The target is a phosphohydrolase from unclassified Deltaproteobacteria, possibly a single domain of the protein.

Target sequence: MEPRMDRGPWTQTYSGKQFFPLDPDVEDIDIEDIAHSLSMICRFNGHCRAFYSVAQHSVLVSQVCEETSLAAARWGLLHDAAEAYVGDVVRPIKAILEDFQMVEEHLANVVARRFFADHSAEVQAAVRLADDQLLATELDQLMSTPPHPWLLTCAPLTIPIDPMSPDVAKALFLARFHELFAG

Starting minibinder sequence: MRRFRFSPEALRALELLRERFGPELVERAIEAIESGDEEKARIAAAAIAYDGRRANNPRSRFSRPTFEFILDL

This is the structural model for those sequences.
């Protein structure tokens, strides 16, 4: 592969686009690529008892956030969209990979700009709370009994989580995106 | 085309959705599912169950069901 001198090495997206992870452009971001990729990525590095996608998780975060604001519902849906391009790295490992964190954060900013999604500190705080509530819910419903108690900041929500196949999760993600951003 | 078999949850959802959005929209959705391919029917039926849970939640607000988008109604 011959990288472009001004943008670096590249990968290919689901829609067939050339994507430059180290120099992303808003024009390169496509909601179909995000929805497809996130629907194919299993949460918890695949250690949950059934396939449970980042796409399904994102729809749920968005739904919890809509009680707060439209901005939080929008960013809740898109808050993990960078994972469509850089993958999902478990928290203990990501915590010591500062360059990866910078790449991921920059890409999240590009996603926010692409869709005009507010991800200000206030919106991010609302999304983080919903994400933590869903983490507790997901651990309770989708993981085997832990060998030690988790140190969680939130109690599980009472919503049932029925894990969905990639095609169902993708369709619901896109439908939610349409609901939030088309009108 | 084969008639599609809805799960018990999806059948309950259809009743809630008829009340919420009217019987005409729901009957169009059923017709589209029964006349379409099997994969799209399964996705739409999952969306119907999902919409039923939203309709049943007093904190959830939505003006358009997800199945409407998926079926292009």
């Amino acid at each position: 592969m011959e990288p472009r001198m001004d943008r670096g090495p590249w990968t290919q997206t689901y829609s067939g686009k050339q994507f430059f992870p180290l120099d992303p452009d808003v024009e390169d971001i496509d909601i179909e690529d995000i929805a497809h990729s996130l629907s194919m990525i299993c949460r918890f590095n695949g250690h949950c008892r059934a396939f449970y996608s980042v796409a399904q998780h994102s729809v749920l975060v968005s739904q919890v956030c809509e009680e707060t604001s439209l901005a939080a519902a929008r960013w809740g849906l898109l808050h993990d969209a960078a994972e469509a391009y850089v993958g999902d790295v478990v928290r203990p490992i990501k915590a010591i990979l500062e360059d990866f964190q910078m790449v991921e954060e920059h890409l999240a900013n590009v996603v926010a700009r692409r869709f005009f999604a507010d991800h200000s500190a206030e919106v991010q705080a609302a999304v983080r709370l919903a994400d933590d509530q869903l983490l507790a819910t997901e651990l309770d419903q989708l993981m085997s009994t832990p060998p030690h108690p988790w140190l969680l900041t939130c109690a599980p929500l009472t919503i049932p989580i029925d894990p969905m196949s990639p095609d169902v999760a993708k369709a619901l993600f896109l439908a939610r995106f349409h609901e939030l951003f088309a009108g | 085309m084969r008639r599609f078999r809805f799960s018990p949850e999806a059948l309950r959802a259809l009743e809630l959705l008829r009340e919420r959005f009217g019987p005409e929209l729901v009957e169009r959705a059923i017709e589209a599912i029964e006349s379409g391919d099997e994969e799209k029917a399964r996705i739409a039926a999952a969306a119907i169950a999902y919409d039923g849970r939203r309709a049943n939640n007093p904190r959830s607000r939505f003006s358009r069901p997800t199945f409407e988008f998926i079926l292009d109604l």

All structures and outcomes here are computed predictions, and none has been confirmed by experiment.

The interaction made by the Ile43Arg variant is predicted to lose much of the starting design's strength. Ile43, in the binder's third helix, packs against the target's Asp167 and Val168, and with arginine there the binder has no reliable modelled placement. Arginine could in principle pair with the aspartate, but the spot seems to need a compact nonpolar side chain more than an opposite charge.

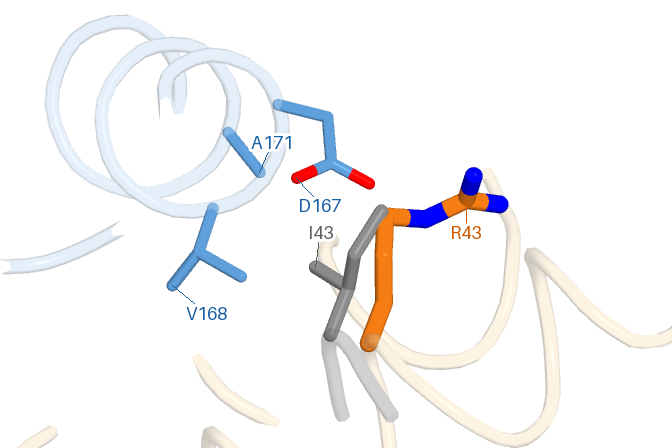
Ile43Arg beside the target's Asp167, Val168 and Ala171, with the old side chain in gray, the new one in orange and target residues in blue. Dashes in these pictures mark polar contacts in a single prediction; the text counts only contacts that most of the models share.

Phe69Tyr is flagged as probably making no difference to predicted affinity. In the binder's fourth helix, tyrosine keeps the phenylalanine's packing on the target's Ala175 and His178 and adds a hydrogen bond to that histidine. Binder Arg54 also gains contact with target Gln63. An exposed hydrogen bond often just replaces one to water, which may be why nothing is gained. Phe69 stays.

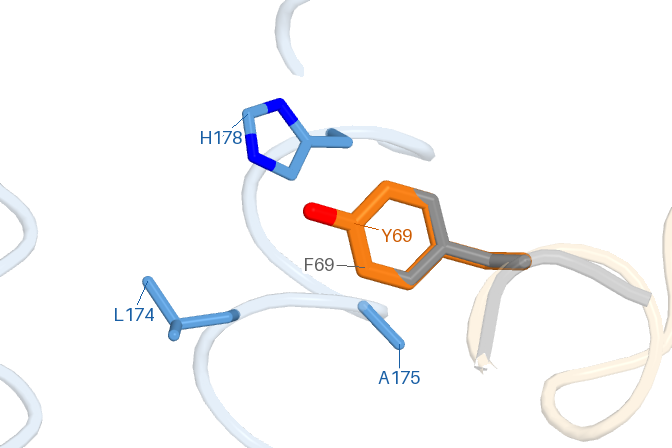
Phe69Tyr with the target's Leu174, Ala175 and His178.

For the Ala47Arg variant, we'd expect binding to be far weaker than that of the best design so far, still the starting one. Ala47, in the binder's third helix, only grazes the target's Leu172, and the arginine variant cannot be placed with confidence. A long, charged side chain probably finds neither room nor a partner beside this leucine.

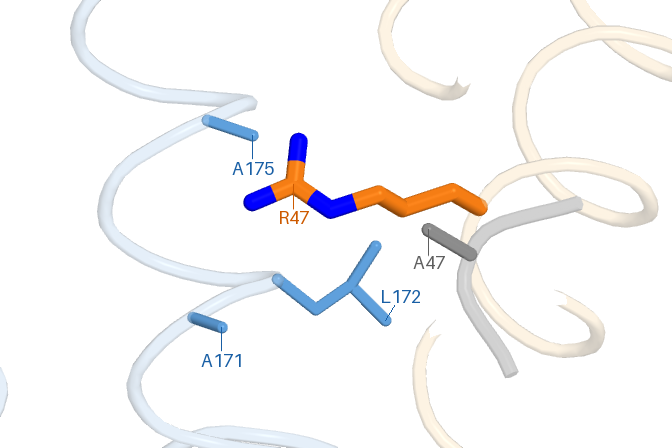
Ala47Arg with the target's Ala171, Leu172 and Ala175.

With Arg54His + Arg59Ile, the predicted binding is improved relative to the best design so far. Arg54, in the binder's third helix, forms a salt bridge with the target's Glu179 but also lies near the like-charged Arg176. Histidine instead packs on Pro160 and hydrogen bonds to Asp162, both in a target loop. In the binder's own loop, Arg59 gives up a salt bridge with target Glu67, and isoleucine packs on target Gln63 and Val64.

The binder shifts as well: its Tyr50 leaves target Val59 and gains Asp162 and Met164, while its Asn57 reaches target Ile159. Closer packing and relief from repulsion plausibly outweigh the lost salt bridges, though neither replacement can be credited alone. Both are carried forward.

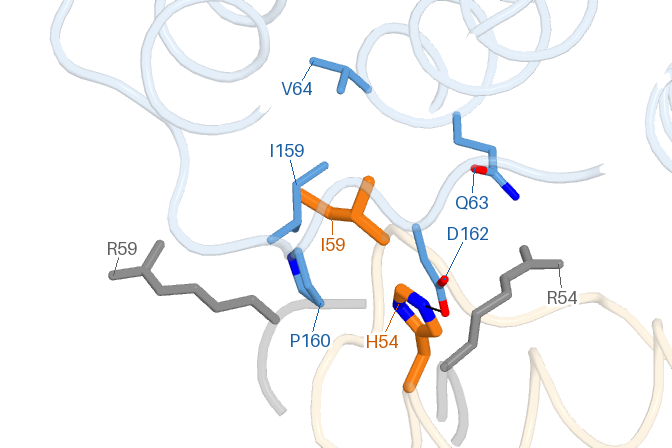
Arg54His + Arg59Ile, with the old binder laid onto the new pose, beside the target's Gln63, Val64, Ile159, Pro160 and Asp162.

The interaction made by the Ile43Thr variant is modelled as far weaker than that of the best design so far. Isoleucine packs on the target's Asp167, whereas threonine only brushes Asp167, Val168 and Ala171. Binder His54 gains packing on target Asp162, but the binder's Ala46, Asn57 and Ile59 lose their contacts with target Val168, Ile159 and Val64, respectively. Threonine is branched like isoleucine but smaller and more polar, and it apparently fills the spot too poorly to keep the binder seated.

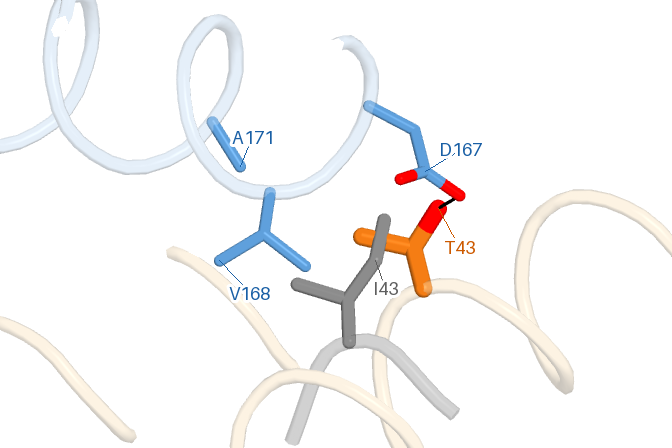
Ile43Thr with the target's Asp167, Val168 and Ala171.

Ile59Ala + Phe69Trp is flagged for a large predicted loss of affinity against the best design so far. Alanine gives up the isoleucine's packing on the target's Gln63 and Val64, making only faint contact with Gln63 and Ile159. Tryptophan keeps the phenylalanine's contacts with target Leu174, Ala175 and His178 and adds Ala171. The lost packing in the binder's loop is a plausible cause, but the bulkier ring could also contribute. Neither replacement is kept.

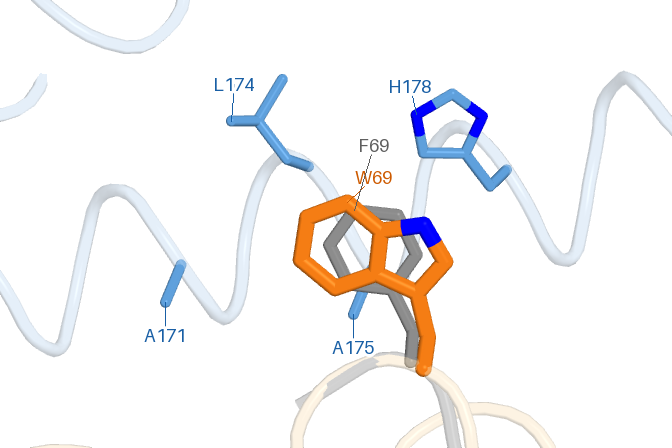
Phe69Trp with the target's Ala171, Leu174, Ala175 and His178.

For the Arg61Ile variant, we'd expect much weaker binding than for the best design so far. At this binder loop position, both side chains make only marginal contact with the target's Gln63. Binder Asn57 loses its packing on target Pro160, so a branched, nonpolar residue may alter the loop's shape. The direct contacts do not explain a loss this large.

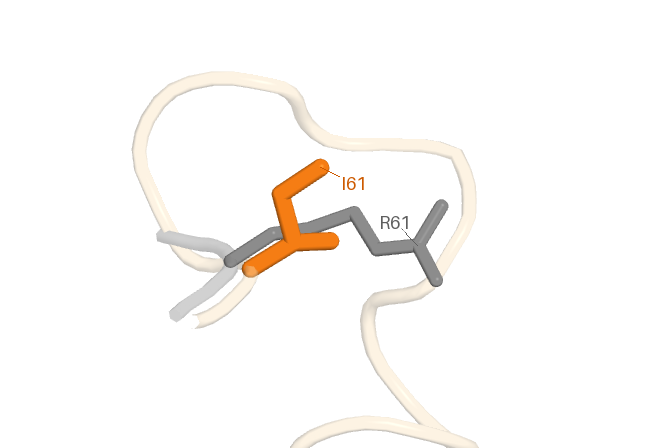
Arg61Ile, with no target residue close enough to be drawn.

With Arg61Phe, the predicted binding is weakened relative to the best design so far, though less than with isoleucine. Phenylalanine, like arginine, scarcely reaches the target's Gln63, and binder Leu73 gains packing on target Ala171. The contacts again do not account for the loss. With so little target surface to cover, this position may be better served by a polar side chain, and Arg61 stays.

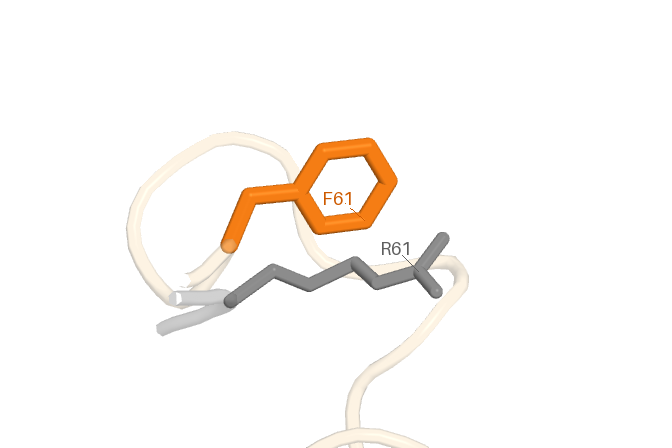
Arg61Phe, with no target residue near enough to be shown.

The interaction made by the Ile43Met variant is predicted to fall far short of that of the best design so far. The isoleucine's packing on the target's Asp167 gives way to a complex with no dependable pose. Methionine is nonpolar and similar in volume, but longer, unbranched and more flexible. Taken with arginine and threonine, this suggests that the site depends on isoleucine's shape as well as its nonpolar character.

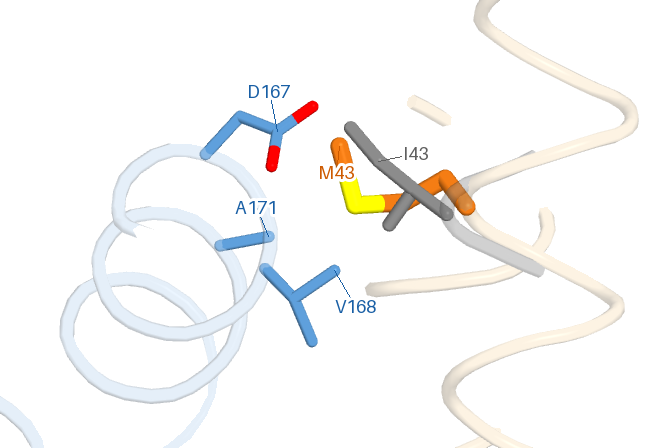
Ile43Met with the target's Asp167, Val168 and Ala171.

Ile70Lys is flagged for a steep drop in predicted affinity against the best design so far. Ile70, in the binder's fourth helix, packs on the target's Ala175, and with lysine the binder's position becomes uncertain. The target helix presents Ala171, Leu172 and Ala175 here, a nonpolar patch where burying a charge is likely to be costly.

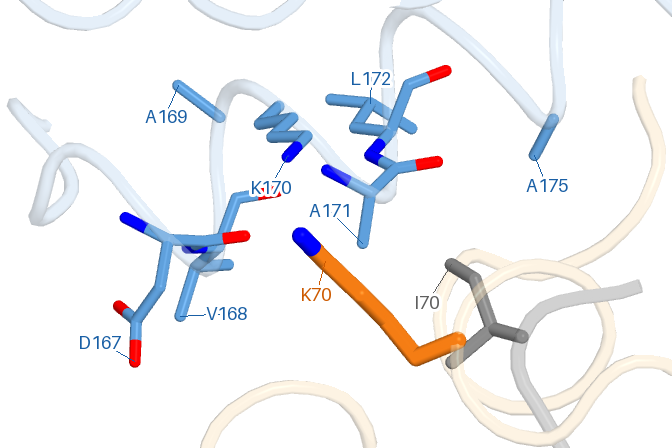
Ile70Lys, with the variant laid onto the earlier design's pose, beside target residues including Ala171, Leu172 and Ala175.

For the Ile43Arg + Ile59Leu variant, we'd expect binding far below that of the best design so far. The two isoleucines pack on the target's Asp167 and on its Gln63 and Val64, respectively, while the variant has no trustworthy placement. Ile43Arg alone has the same effect on the starting design and could account for the result, so little can be learned about leucine at binder position 59.

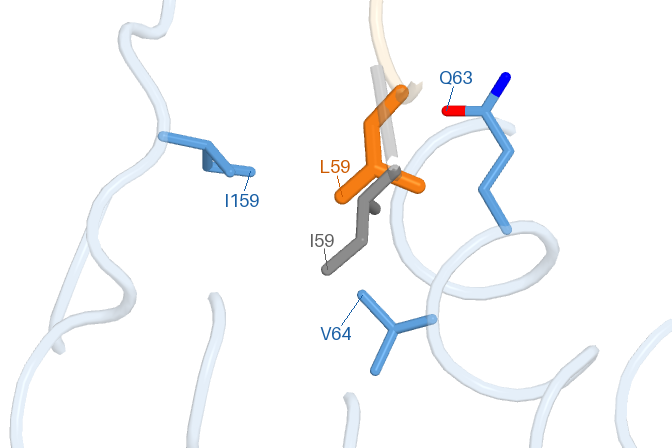
Ile59Leu with the target's Gln63, Val64 and Ile159.

With Ser60Leu, the predicted binding is greatly improved relative to the best design so far. Ser60, in the binder's loop, lies only at the fringe of the target's Leu60, Gln63 and Ile159. Leucine packs on target Ile159 and Pro160, taking over from binder Asn57, which loses its packing on both. Binder His54 also gains packing on target Asp162. Leucine probably covers this nonpolar stretch of the target loop better than the small, polar serine and asparagine do. It is carried forward alongside His54 and Ile59.

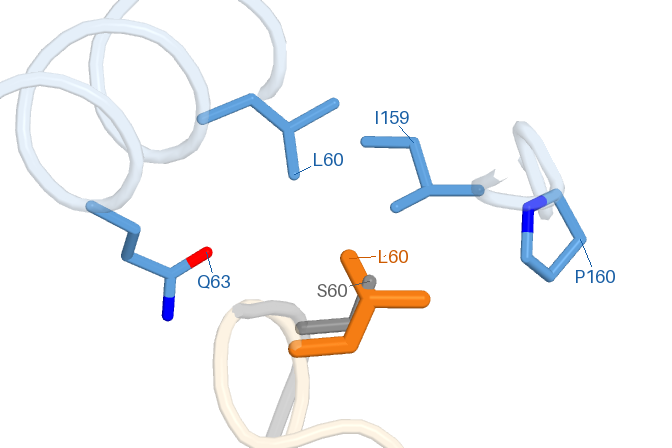
Ser60Leu with the target's Leu60, Gln63, Ile159 and Pro160.

The interaction made by the Thr66Lys variant is computed to lose a great deal of strength against the best design so far. Thr66, in the binder's fourth helix, packs on the target's Ala175 and hydrogen bonds to its Glu179. Lysine does neither and lies against target Leu172, forming no salt bridge with the glutamate.

The surrounding contacts rearrange. The binder's Ile59, Phe62 and Pro65 lose target Gln63, Leu172 and Glu179, respectively. In exchange, binder Tyr50 packs on target Leu172, binder Ile59 packs on target Ile159, and the backbone of binder Leu60 hydrogen bonds to target Gln63. The site seems to suit a short side chain that can both pack and hydrogen bond.

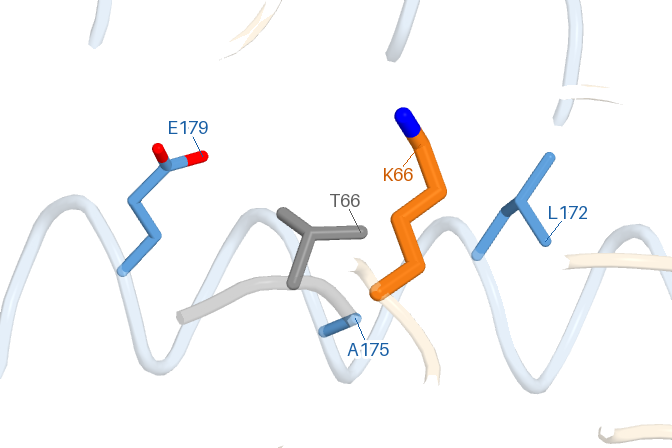
Thr66Lys with the target's Leu172, Ala175 and Glu179.

Phe69Thr is flagged as leaving predicted affinity about level with the best design so far. Phenylalanine packs on the target's Leu174, Ala175 and His178, while threonine keeps only Ala175. Binder Leu73 gains contact with target Ala171, which may compensate. Since tyrosine also makes little difference, the exact side chain here seems to matter less than the ring's broad contact suggests. Phe69 is retained.

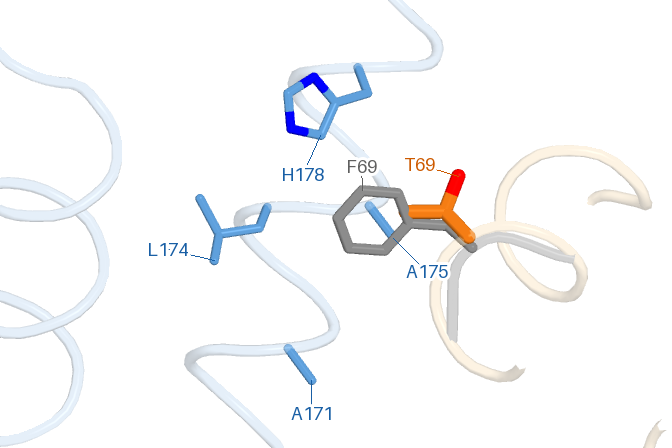
Phe69Thr with the target's Ala171, Leu174, Ala175 and His178.

For the His54Arg + Leu60Ser variant, we'd expect binding to be far weaker than that of the best design so far. Both replacements restore starting residues. Arginine still packs on the target's Pro160 and Asp162, but hydrogen bonds to the Pro160 backbone where histidine bonds to Asp162. Serine loses the leucine's packing on target Ile159 and Pro160 and only skims target Leu60 and Gln63.

Elsewhere, binder Ile43 gains target Ala171, binder Asn57 returns to target Ile159, and the backbone of binder Arg61 hydrogen bonds to target Gln63. Given the large effect of Ser60Leu alone, removing the leucine probably explains much of the loss, and the share due to position 54 remains unknown. His54 and Leu60 stay in the binder.

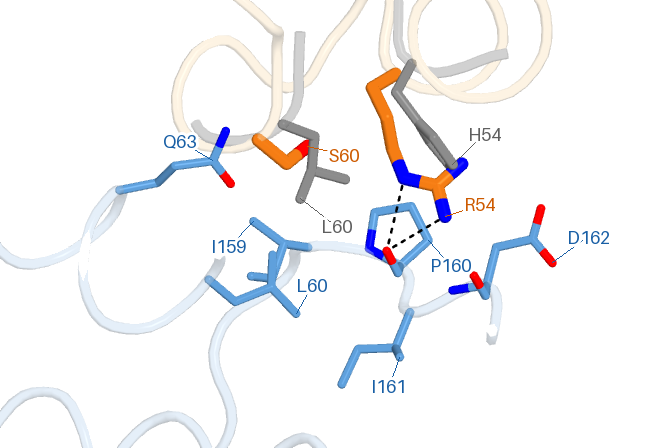
His54Arg + Leu60Ser with the target's Gln63, Ile159, Pro160 and Asp162.

With Asn57Leu, the predicted binding is sharply weakened relative to the best design so far. Asn57, in the binder's loop, now only lightly touches the target's Thr158, Ile159 and Pro160, yet the leucine variant has no well-defined pose. Such light contacts do not explain the result. Asparagine may support the loop's conformation, or a second leucine may crowd the patch that binder Leu60 already covers.

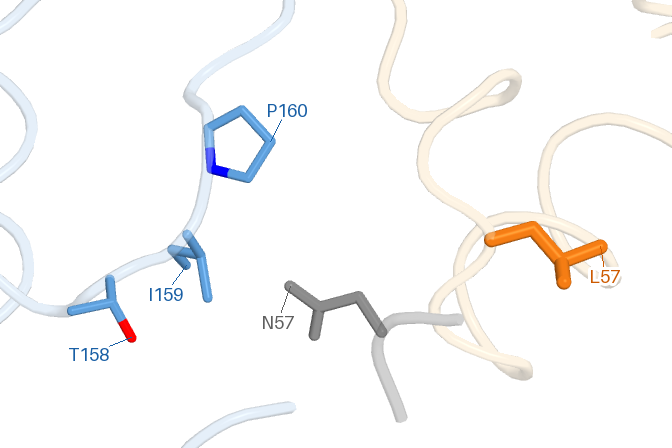
Asn57Leu, with the variant laid onto the earlier design's pose, beside the target's Thr158, Ile159 and Pro160.

The interaction made by the Asn56Gly variant is predicted to gain strength over the best design so far. Neither residue makes a lasting contact with the target from this binder loop position, but binder Ile70 gains packing on target Ala171 and Leu172. The effect is presumably indirect: glycine allows backbone angles that other residues resist, which may let the fourth helix settle more closely against the target. Gly56 is carried forward.

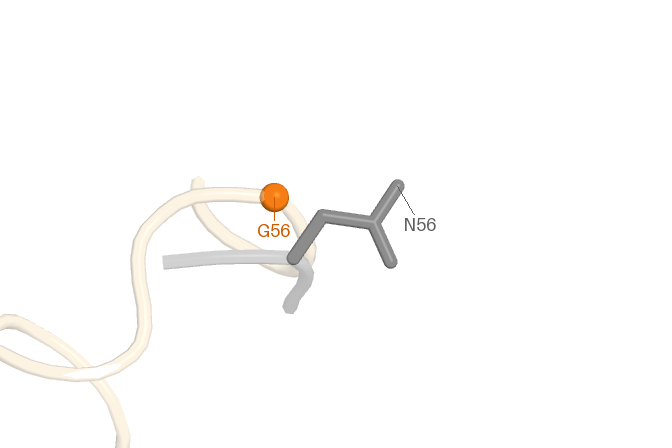
Asn56Gly, with no target residue within range to be drawn.

The best design overall carries Arg54His + Asn56Gly + Arg59Ile + Ser60Leu. It is predicted to bind far better than the starting design, with a confidently modelled interface.

Final sequence: MRRFRFSPEALRALELLRERFGPELVERAIEAIESGDEEKARIAAAAIAYDGRHAGNPILRFSRPTFEFILDL

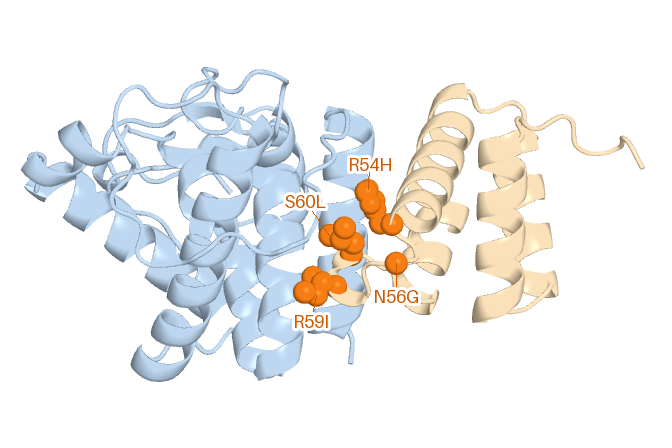
The whole final complex, with the target in pale blue, the binder in pale orange and the side chains that differ from the start as orange spheres.

The predictions favor a binder that packs closely on the target helix running from Asp167 to Glu179. Binder position 43 prefers isoleucine against Asp167 and Ala171, position 70 suits a nonpolar side chain over Ala171, Leu172 and Ala175, and position 66 suits a short one, threonine, that hydrogen bonds to Glu179. Position 47 appears best kept small, while position 69 accepts phenylalanine, tyrosine or threonine.

On the neighboring target loop, the clearest predicted gain comes from leucine at binder position 60, covering Ile159 and Pro160. His54, hydrogen bonded to target Asp162, and Ile59, packed on target Gln63 and Val64, are favored as a pair. The binder's Arg42 and Arg53 add salt bridges to target Asp167 and Asp162, though neither is tested by replacement. Within the binder's loop, the predictions favor Gly56, Asn57 and Arg61, despite their having little or no contact with the target.

The predictions disfavor long, charged side chains at binder positions 43, 47, 66 and 70, even where a target acid is nearby, as well as threonine or methionine at 43 and nonpolar replacements at 57 and 61. Added nonpolar bulk is expected to help where it finds uncovered nonpolar target surface, as it does at binder position 60.